# Designing a nanobody against a Lentisphaerota carrier domain protein

The target is a carrier domain-containing protein from Lentisphaerota, and the sequence shown may be just one domain of it. The binding site is a mostly helical surface that mixes charged and hydrophobic side chains.

Target sequence: MENPTADQVKAWLLEEISAITGTDAKLIDPSHSLSQNGISSMGFVELLIGISREFKIELLNSELSASDVASIDAFAAKIARTGS

Starting binder, a 126-residue nanobody: QVQLQESGGGLVQAGGSLRLSCAASGGNVRLYAMAWFRQAPGKAREFAAGITRAGYTTDYEDSVKGRFTISRDNAKNTMYLQMNSLKPEDTAVYYCAAQRRIYGIGLDDESDYDYWGKGTQVTVSS

In silico complex, binder last:
Amino acid sequence: MENPTADQVKAWLLEEISAITGTDAKLIDPSHSLSQNGISSMGFVELLIGISREFKIELLNSELSASDVASIDAFAAKIARTGS
Amino acid sequence: QVQLQESGGGLVQAGGSLRLSCAASGGNVRLYAMAWFRQAPGKAREFAAGITRAGYTTDYEDSVKGRFTISRDNAKNTMYLQMNSLKPEDTAVYYCAAQRRIYGIGLDDESDYDYWGKGTQVTVSS
């Protein structure tokens, strides 16, 4: 897999969050955090596993800062940087 | 629930090519990681190729790597397996399978797949 762009990761996250929460992807606000968009601690673990599988990257919870998870946009950027 | 139907199997000479299709109905394949498994005569069903939900990652059993290409067209609700340089050892019934839940990072565990097609026969003659 080539390194993903932040936009590719963001699109993937919106679809996965939609699937986890039942919320239409168009209604998910990427400027809000994962928890603000309804992702529980278990949902977050599922996202990390899904990211690792989809993009062939390793992303551990301990590698994430508060700013990395402050919004979906920030999280997508962190994931894209980790894959590069 | 999603229902899967394979097509494109048949008889082909060694060195030839076939393209299998897996058409879905009753559900949208964009929600599923998908795979092809195959069962040769007298053998257990085994993983051949897998593809993640958005298609950014694929995985292949070693014996087919470089010869088989899995792909998906979510707009057509269909997954494909392009099989090139076919060998008699590739003779098998090929099954498409889909999984909704993410159980781990691997694509090759048969027990993780909840939905299965009925299979299509591929026969490679020497």

Nothing here is measured in an experiment: structures and binding effects alike are computed predictions. Residues are numbered sequentially along each chain, without an antibody numbering scheme. The binder's three recognition loops are CDR1, CDR2 and CDR3. Each variant is built on the current lead, the best design up to that point.

## 1. Thr52 to Ser and Gln99 to Pro

The binder's Thr52, in CDR2, rests against target Arg53 and Glu54 and hydrogen-bonds to the latter. Its Gln99, in CDR3, hydrogen-bonds to target Arg53. Is a variant with serine and proline in their places an upgrade or a downgrade?

It is predicted to be a large downgrade, and the starting design remains the lead. No reliable binding pose emerges. Serine lacks threonine's methyl group, while proline removes a side-chain amide and constrains the backbone, so either mutation could be responsible.

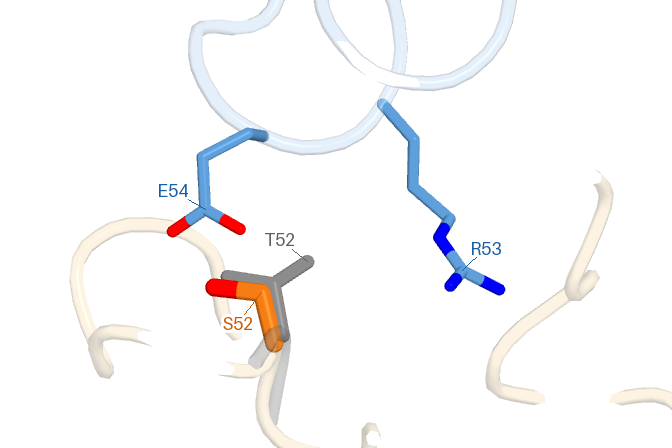
Thr52 to Ser, overlaid on the earlier design's pose, with the old side chain in gray, the new one in orange, and target Arg53 and Glu54 in blue. These views use one predicted model apiece and draw its polar contacts as dashes; the text goes by what most predictions agree on, which may be fewer bonds.

## 2. Ala33 to Asp

Ala33, in the binder's CDR1, only grazes target Arg53. Should an aspartate here take priority when choosing which binders to make?

Yes, predicted binding rises, and this variant becomes the current lead. Asp33 forms a salt bridge with target Arg53, which probably outweighs the repulsion from nearby target Glu54. Elsewhere, binder Arg100 gains a salt bridge to target Glu16 and binder Gly104 a backbone hydrogen bond to target Arg53, while binder Ile102 loses its packing against that arginine.

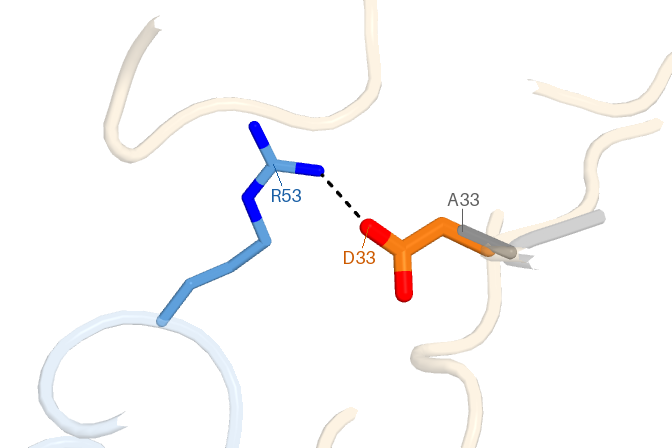
Ala33 to Asp, shown with target Arg53.

## 3. Ala54 to Phe

The binder's Ala54, in CDR2, lies against target Glu54 and hydrogen-bonds to it through the backbone. How does a phenylalanine variant compare with the current lead?

It probably matches the lead in predicted binding, so Ala54 stays. Phe54 keeps both interactions and also reaches target Ala11, Trp12 and Glu15, while the binder's own Arg53 comes near the like-charged target Arg53. That repulsion may offset the extra packing, or the added surface may simply be worth little.

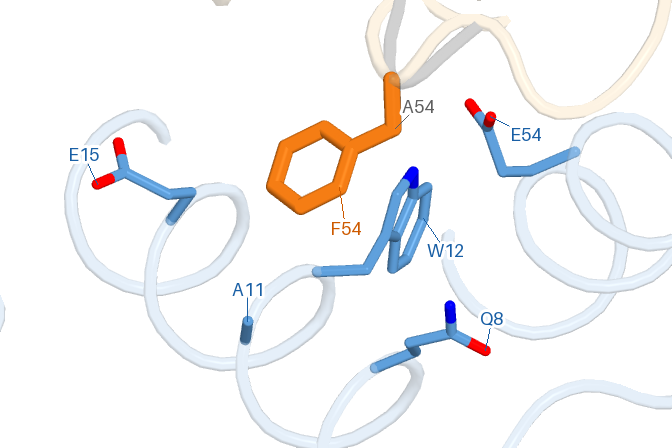
Ala54 to Phe, shown with target Gln8, Ala11, Trp12, Glu15 and Glu54.

## 4. Thr57 to Ile

Thr57, in the binder's CDR2, hydrogen-bonds to the backbone of target Arg53 and Glu54 and leans on target Lys56. Is isoleucine a neutral change as far as binding goes?

No, it is predicted to be highly detrimental and is dropped. The variant cannot be placed on the target with confidence. Isoleucine is branched like threonine but has no hydroxyl, which suggests that those hydrogen bonds matter, though its extra bulk may also hurt.

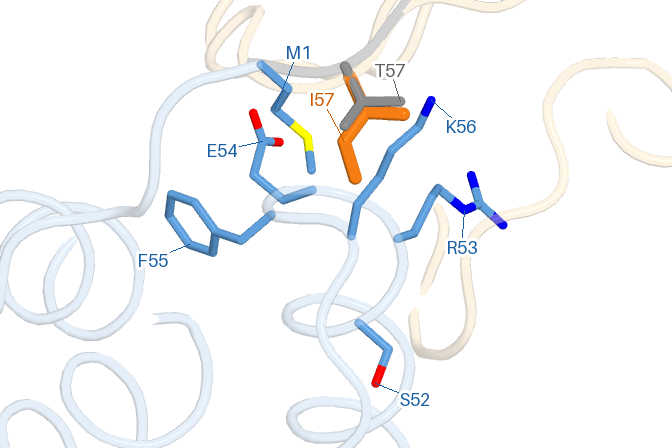
Thr57 to Ile, overlaid on the earlier design's pose, with target residues including Arg53, Glu54 and Lys56.

## 5. Tyr56 to Met

The binder's Tyr56, in CDR2, sits against target Gln8, Glu54 and Phe55, hydrogen-bonding to Gln8 and, through its backbone, to Glu54. Where does the methionine variant land relative to the current lead?

It lands below it in predicted binding, so Tyr56 stays. Met56 touches target Met1, Glu54 and Phe55 but makes neither hydrogen bond. Binder Arg53 and Ala54 also lose their backbone bonds to target Glu54, although binder Thr57 gains bonds to it. The rigid ring plausibly helps seat CDR2 around that glutamate better than a flexible chain does.

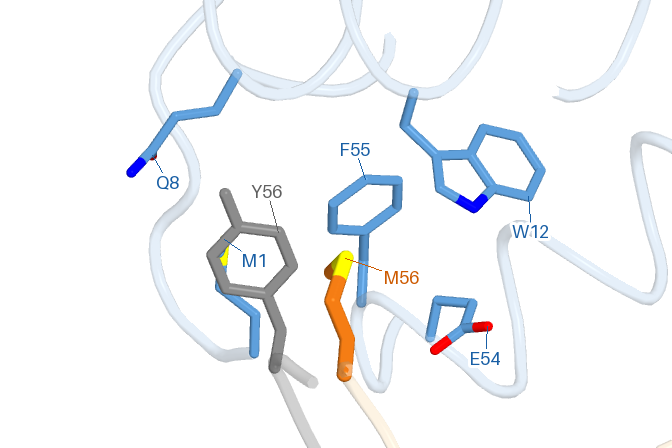
Tyr56 to Met, shown with target Met1, Gln8, Trp12, Glu54 and Phe55.

## 6. Arg30 to Tyr and Arg100 to Lys

The binder's Arg30, in CDR1, forms a salt bridge with target Glu15, and its Arg100, in CDR3, forms one with target Glu16. Is replacing them with tyrosine and lysine an upgrade or a downgrade?

The prediction is a steep downgrade, and neither mutation is kept. There is no trustworthy pose to inspect. Tyrosine removes a positive charge facing an acidic patch whereas lysine preserves one, so position 30 is the likelier cause, but the pair does not separate their effects.

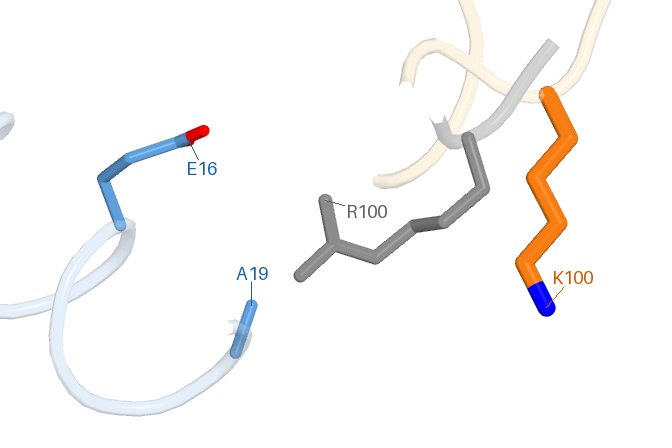
Arg100 to Lys, shown with target Glu16 and Ala19.

## 7. Leu31 to Asn

Leu31, in the binder's CDR1, makes only glancing contact with target Glu15 and Ala19. Does an asparagine variant deserve priority?

Yes, binding is expected to rise, and it becomes the current lead. Asn31 merely brushes target Ala19. Binder Tyr56 loses its hydrogen bond to target Gln8, and the Arg53 residues of the two chains draw close. These contacts do not explain the gain; a polar side chain may simply suit the rim of the interface better.

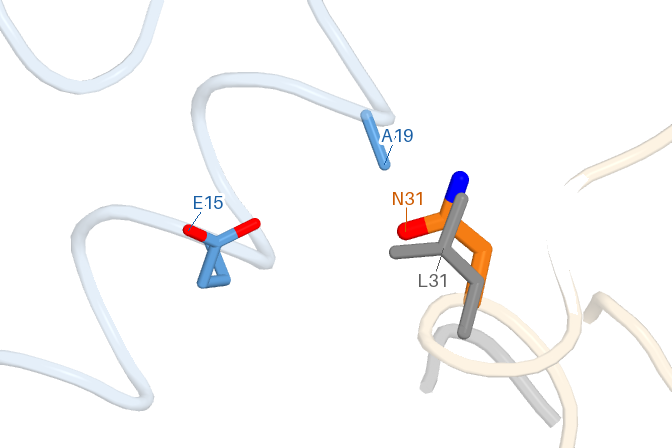
Leu31 to Asn, shown with target Glu15 and Ala19.

## 8. Gly104 to Met

The binder's Gly104, in CDR3, makes a backbone hydrogen bond to target Arg53. How does the methionine variant fare against the current lead?

It is predicted to underperform by a wide margin, so Gly104 stays. No dependable bound arrangement is found. Glycine fits tight spaces and unusual backbone angles, so a long side chain probably crowds or reshapes this part of the loop.

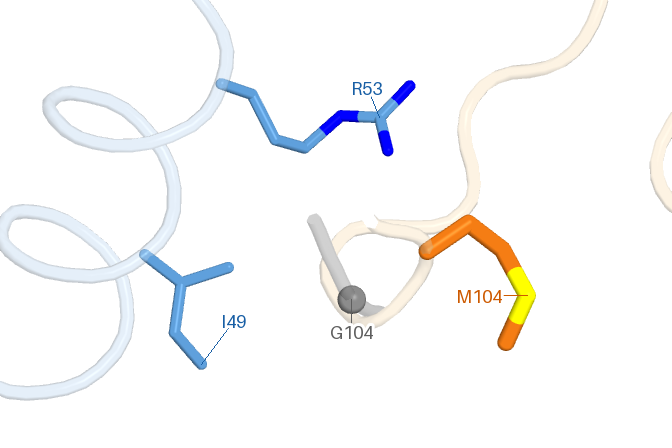
Gly104 to Met, shown with target Ile49 and Arg53.

## 9. Gly106 to Pro

Gly106, also in the binder's CDR3, hydrogen-bonds to target Arg53 through its backbone. Is proline a neutral change here?

No, its computed effect is severely detrimental, and the lead is unchanged. The variant has no convincing pose. Proline's ring restricts the backbone and removes its amide hydrogen, which may prevent the loop from taking the shape that meets the target arginine.

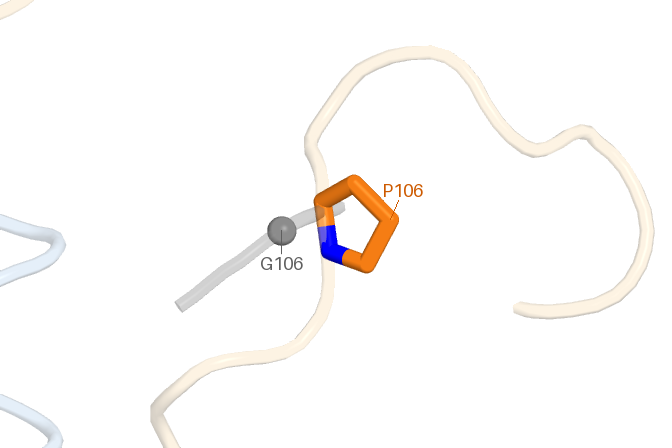
Gly106 to Pro, with no target residue near enough to be drawn.

## 10. Ile102 to Tyr

The binder's Ile102, in CDR3, rests on Ile49 and Gly50 of a target helix. Where does the tyrosine variant land relative to the current lead?

It lands above it in predicted binding and takes over as the lead. Tyr102 keeps both contacts and adds target Arg53, which also gains hydrogen bonds with binder Gln99 and the backbone of binder Ile105. The two chains' Arg53 residues move apart, and binder Arg100 trades its salt bridge with target Glu16 for a bond to the backbone of target Ala19. A broad ring probably covers the surface left open by the target's glycine more fully.

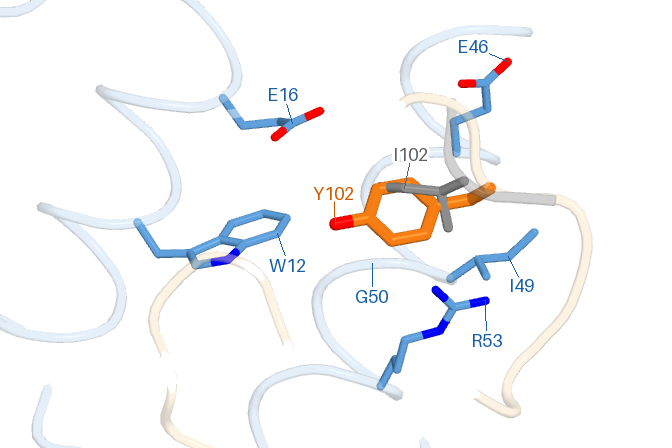
Ile102 to Tyr, shown with target residues including Trp12, Ile49, Gly50 and Arg53.

## 11. Gly106 to Asp and Leu107 to Met

Both of these binder CDR3 residues meet target Arg53, Gly106 through a backbone hydrogen bond and Leu107 through packing. Is the variant with aspartate and methionine an upgrade or a downgrade?

It is a predicted upgrade, and both mutations are carried forward. The new residues make the same kinds of contact as the old, while binder Arg100 switches back from target Ala19 to Glu16. Aspartate may add favorable charge near target Arg53, though no salt bridge appears, or flexible methionine may fit against it better. Neither can be credited alone.

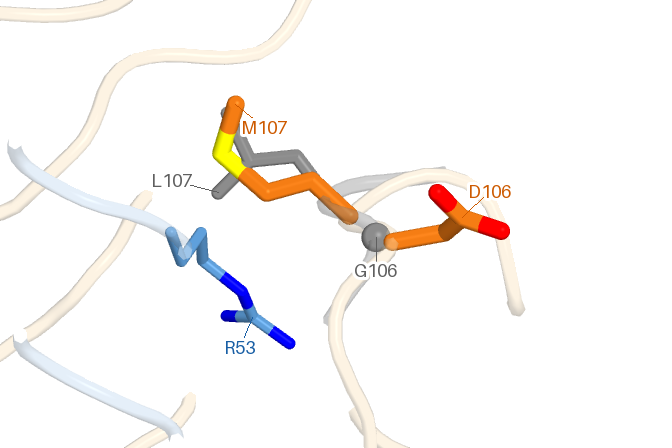
Gly106 to Asp and Leu107 to Met, shown with target Arg53.

## 12. Gln99 to Glu

The binder's Gln99, in CDR3, hydrogen-bonds to target Arg53. Should the glutamate variant be prioritized?

There is no particular reason to, since predicted binding is about the same, and Gln99 stays. Glu99 turns the hydrogen bond into a salt bridge. With binder Asp33 already paired to that arginine, another charge may earn no more than it costs to strip of water.

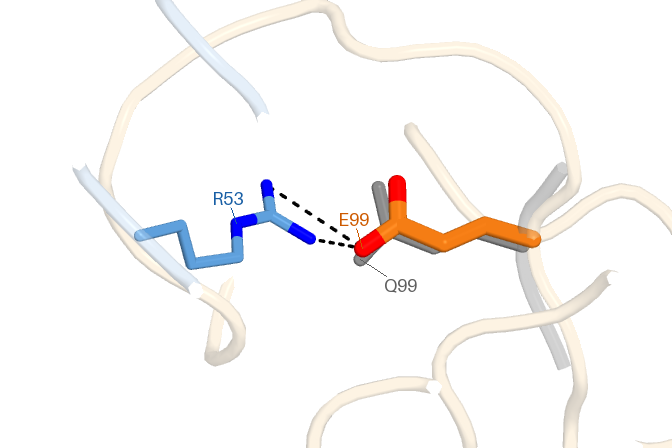
Gln99 to Glu, shown with target Arg53.

## 13. Tyr102 to Asp

In the current lead, CDR3 residue Tyr102 lies against target Trp12, Ile49, Gly50 and Arg53. How does an aspartate variant compare?

It is predicted to fall far short, so Tyr102 stays. Asp102 is left with a faint contact to target Glu46. Binder Met107 loses its packing on target Arg53, and binder Thr57 its bond to that residue's backbone, while binder Arg101 replaces Arg100 as the partner of target Glu16. A short, charged side chain probably cannot cover this largely nonpolar patch.

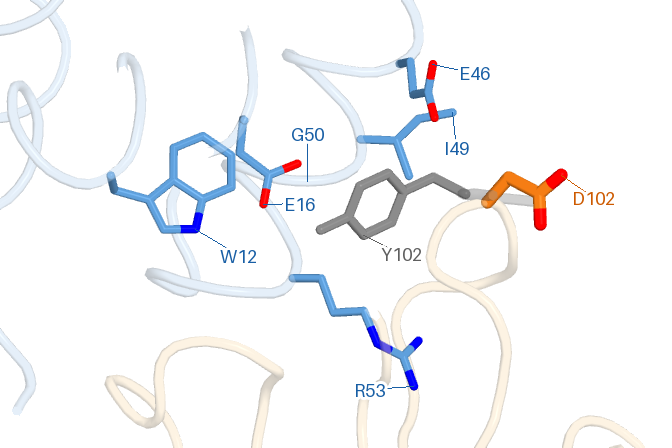
Tyr102 to Asp, shown with target residues including Trp12, Glu46, Ile49, Gly50 and Arg53.

## 14. Val29 to Pro

Val29, in the binder's CDR1, has no consistent contact with the target. Is proline a neutral change for binding?

Yes, it is predicted to be neutral, and Val29 is retained. Pro29 makes no lasting contact either, and binder Gln99 loses its hydrogen bond to target Arg53 at no evident cost. This position probably tolerates proline because it lies outside the contact surface.

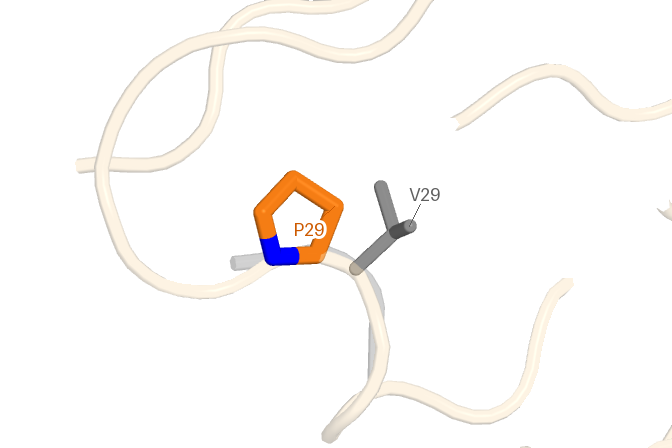
Val29 to Pro, with no target residue close enough to appear.

## 15. Arg101 to Lys

The binder's Arg101, in CDR3, forms a salt bridge with target Glu46. Where does the lysine variant land relative to the current lead?

It is predicted to be on par, so Arg101 stays. Lys101 keeps the positive charge but scarcely reaches target Glu46. The bridge seems to contribute little, as is common where water competes for both partners.

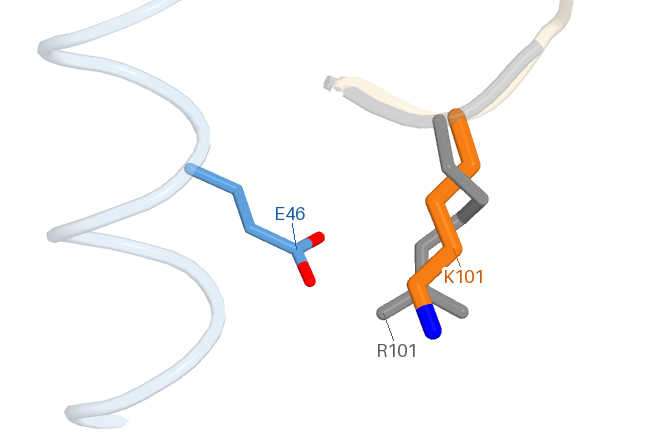
Arg101 to Lys, shown with target Glu46.

## 16. Arg100 to Gln

The binder's Arg100, in CDR3, forms a salt bridge with target Glu16. Is the glutamine variant an upgrade or a downgrade?

It is neither, just a predicted sideways move, and Arg100 stays. Gln100 has no persistent target contact, so this bridge appears dispensable, perhaps because binder Arg53 also pairs with target Glu16. That adds to the suspicion of Arg30 to Tyr in variant 6, although Arg100 to Lys is never tested alone.

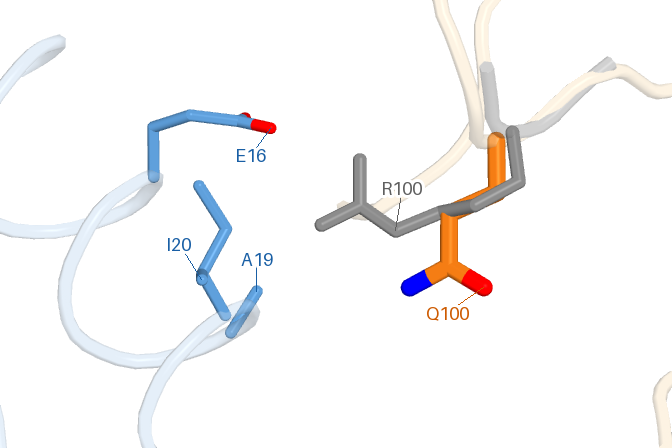
Arg100 to Gln, shown with target Glu16, Ala19 and Ile20.

## The final design

The best design overall is variant 11, which is predicted to bind far better than the starting nanobody and has a confidently modelled interface. It carries Leu31 to Asn, Ala33 to Asp, Ile102 to Tyr, Gly106 to Asp and Leu107 to Met.

Final sequence: QVQLQESGGGLVQAGGSLRLSCAASGGNVRNYDMAWFRQAPGKAREFAAGITRAGYTTDYEDSVKGRFTISRDNAKNTMYLQMNSLKPEDTAVYYCAAQRRYYGIDMDDESDYDYWGKGTQVTVSS

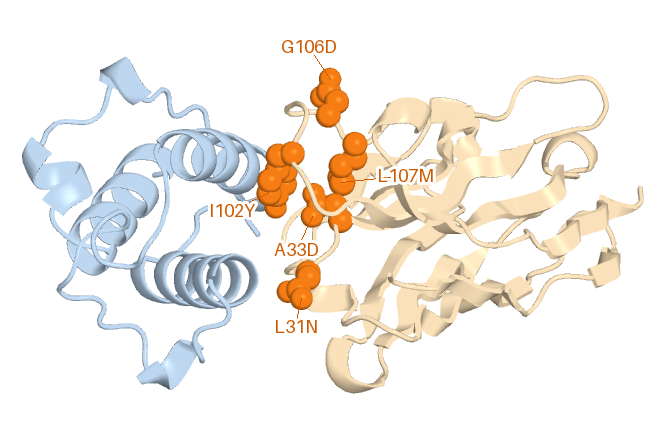
The whole final complex, with the target in pale blue, the binder in pale orange, and the side chains that differ from the start as orange spheres.

## What this target wants from a binder

The predictions favor a binder that surrounds target Arg53 and Glu54. The arginine is met by an acidic side chain at binder position 33, the CDR3 backbone from 104 to 106, and an aromatic ring at 102 that also covers target Trp12, Ile49 and Gly50. The glutamate is held by CDR2, through Thr52 and the backbone from 53 to 56. In that loop, tyrosine is favored over methionine at 56, and hydroxyl-bearing threonine over isoleucine at 57.

Polar asparagine is favored over leucine at binder position 31, and Asp106 and Met107 are favored as a pair. Keeping binder Arg30 is prudent, though its role is not isolated. The salt bridges from binder positions 100 and 101 each appear dispensable, and neither extra bulk at 54 nor a negative charge at 99 improves predicted binding.

The predictions argue against aspartate at binder position 102, a bulky replacement for Gly104 and proline at 106. They also disfavor Ser52 combined with Pro99, and Tyr30 combined with Lys100. Above all, they favor preserving the loop shapes and hydrogen bonds around target Arg53 and Glu54.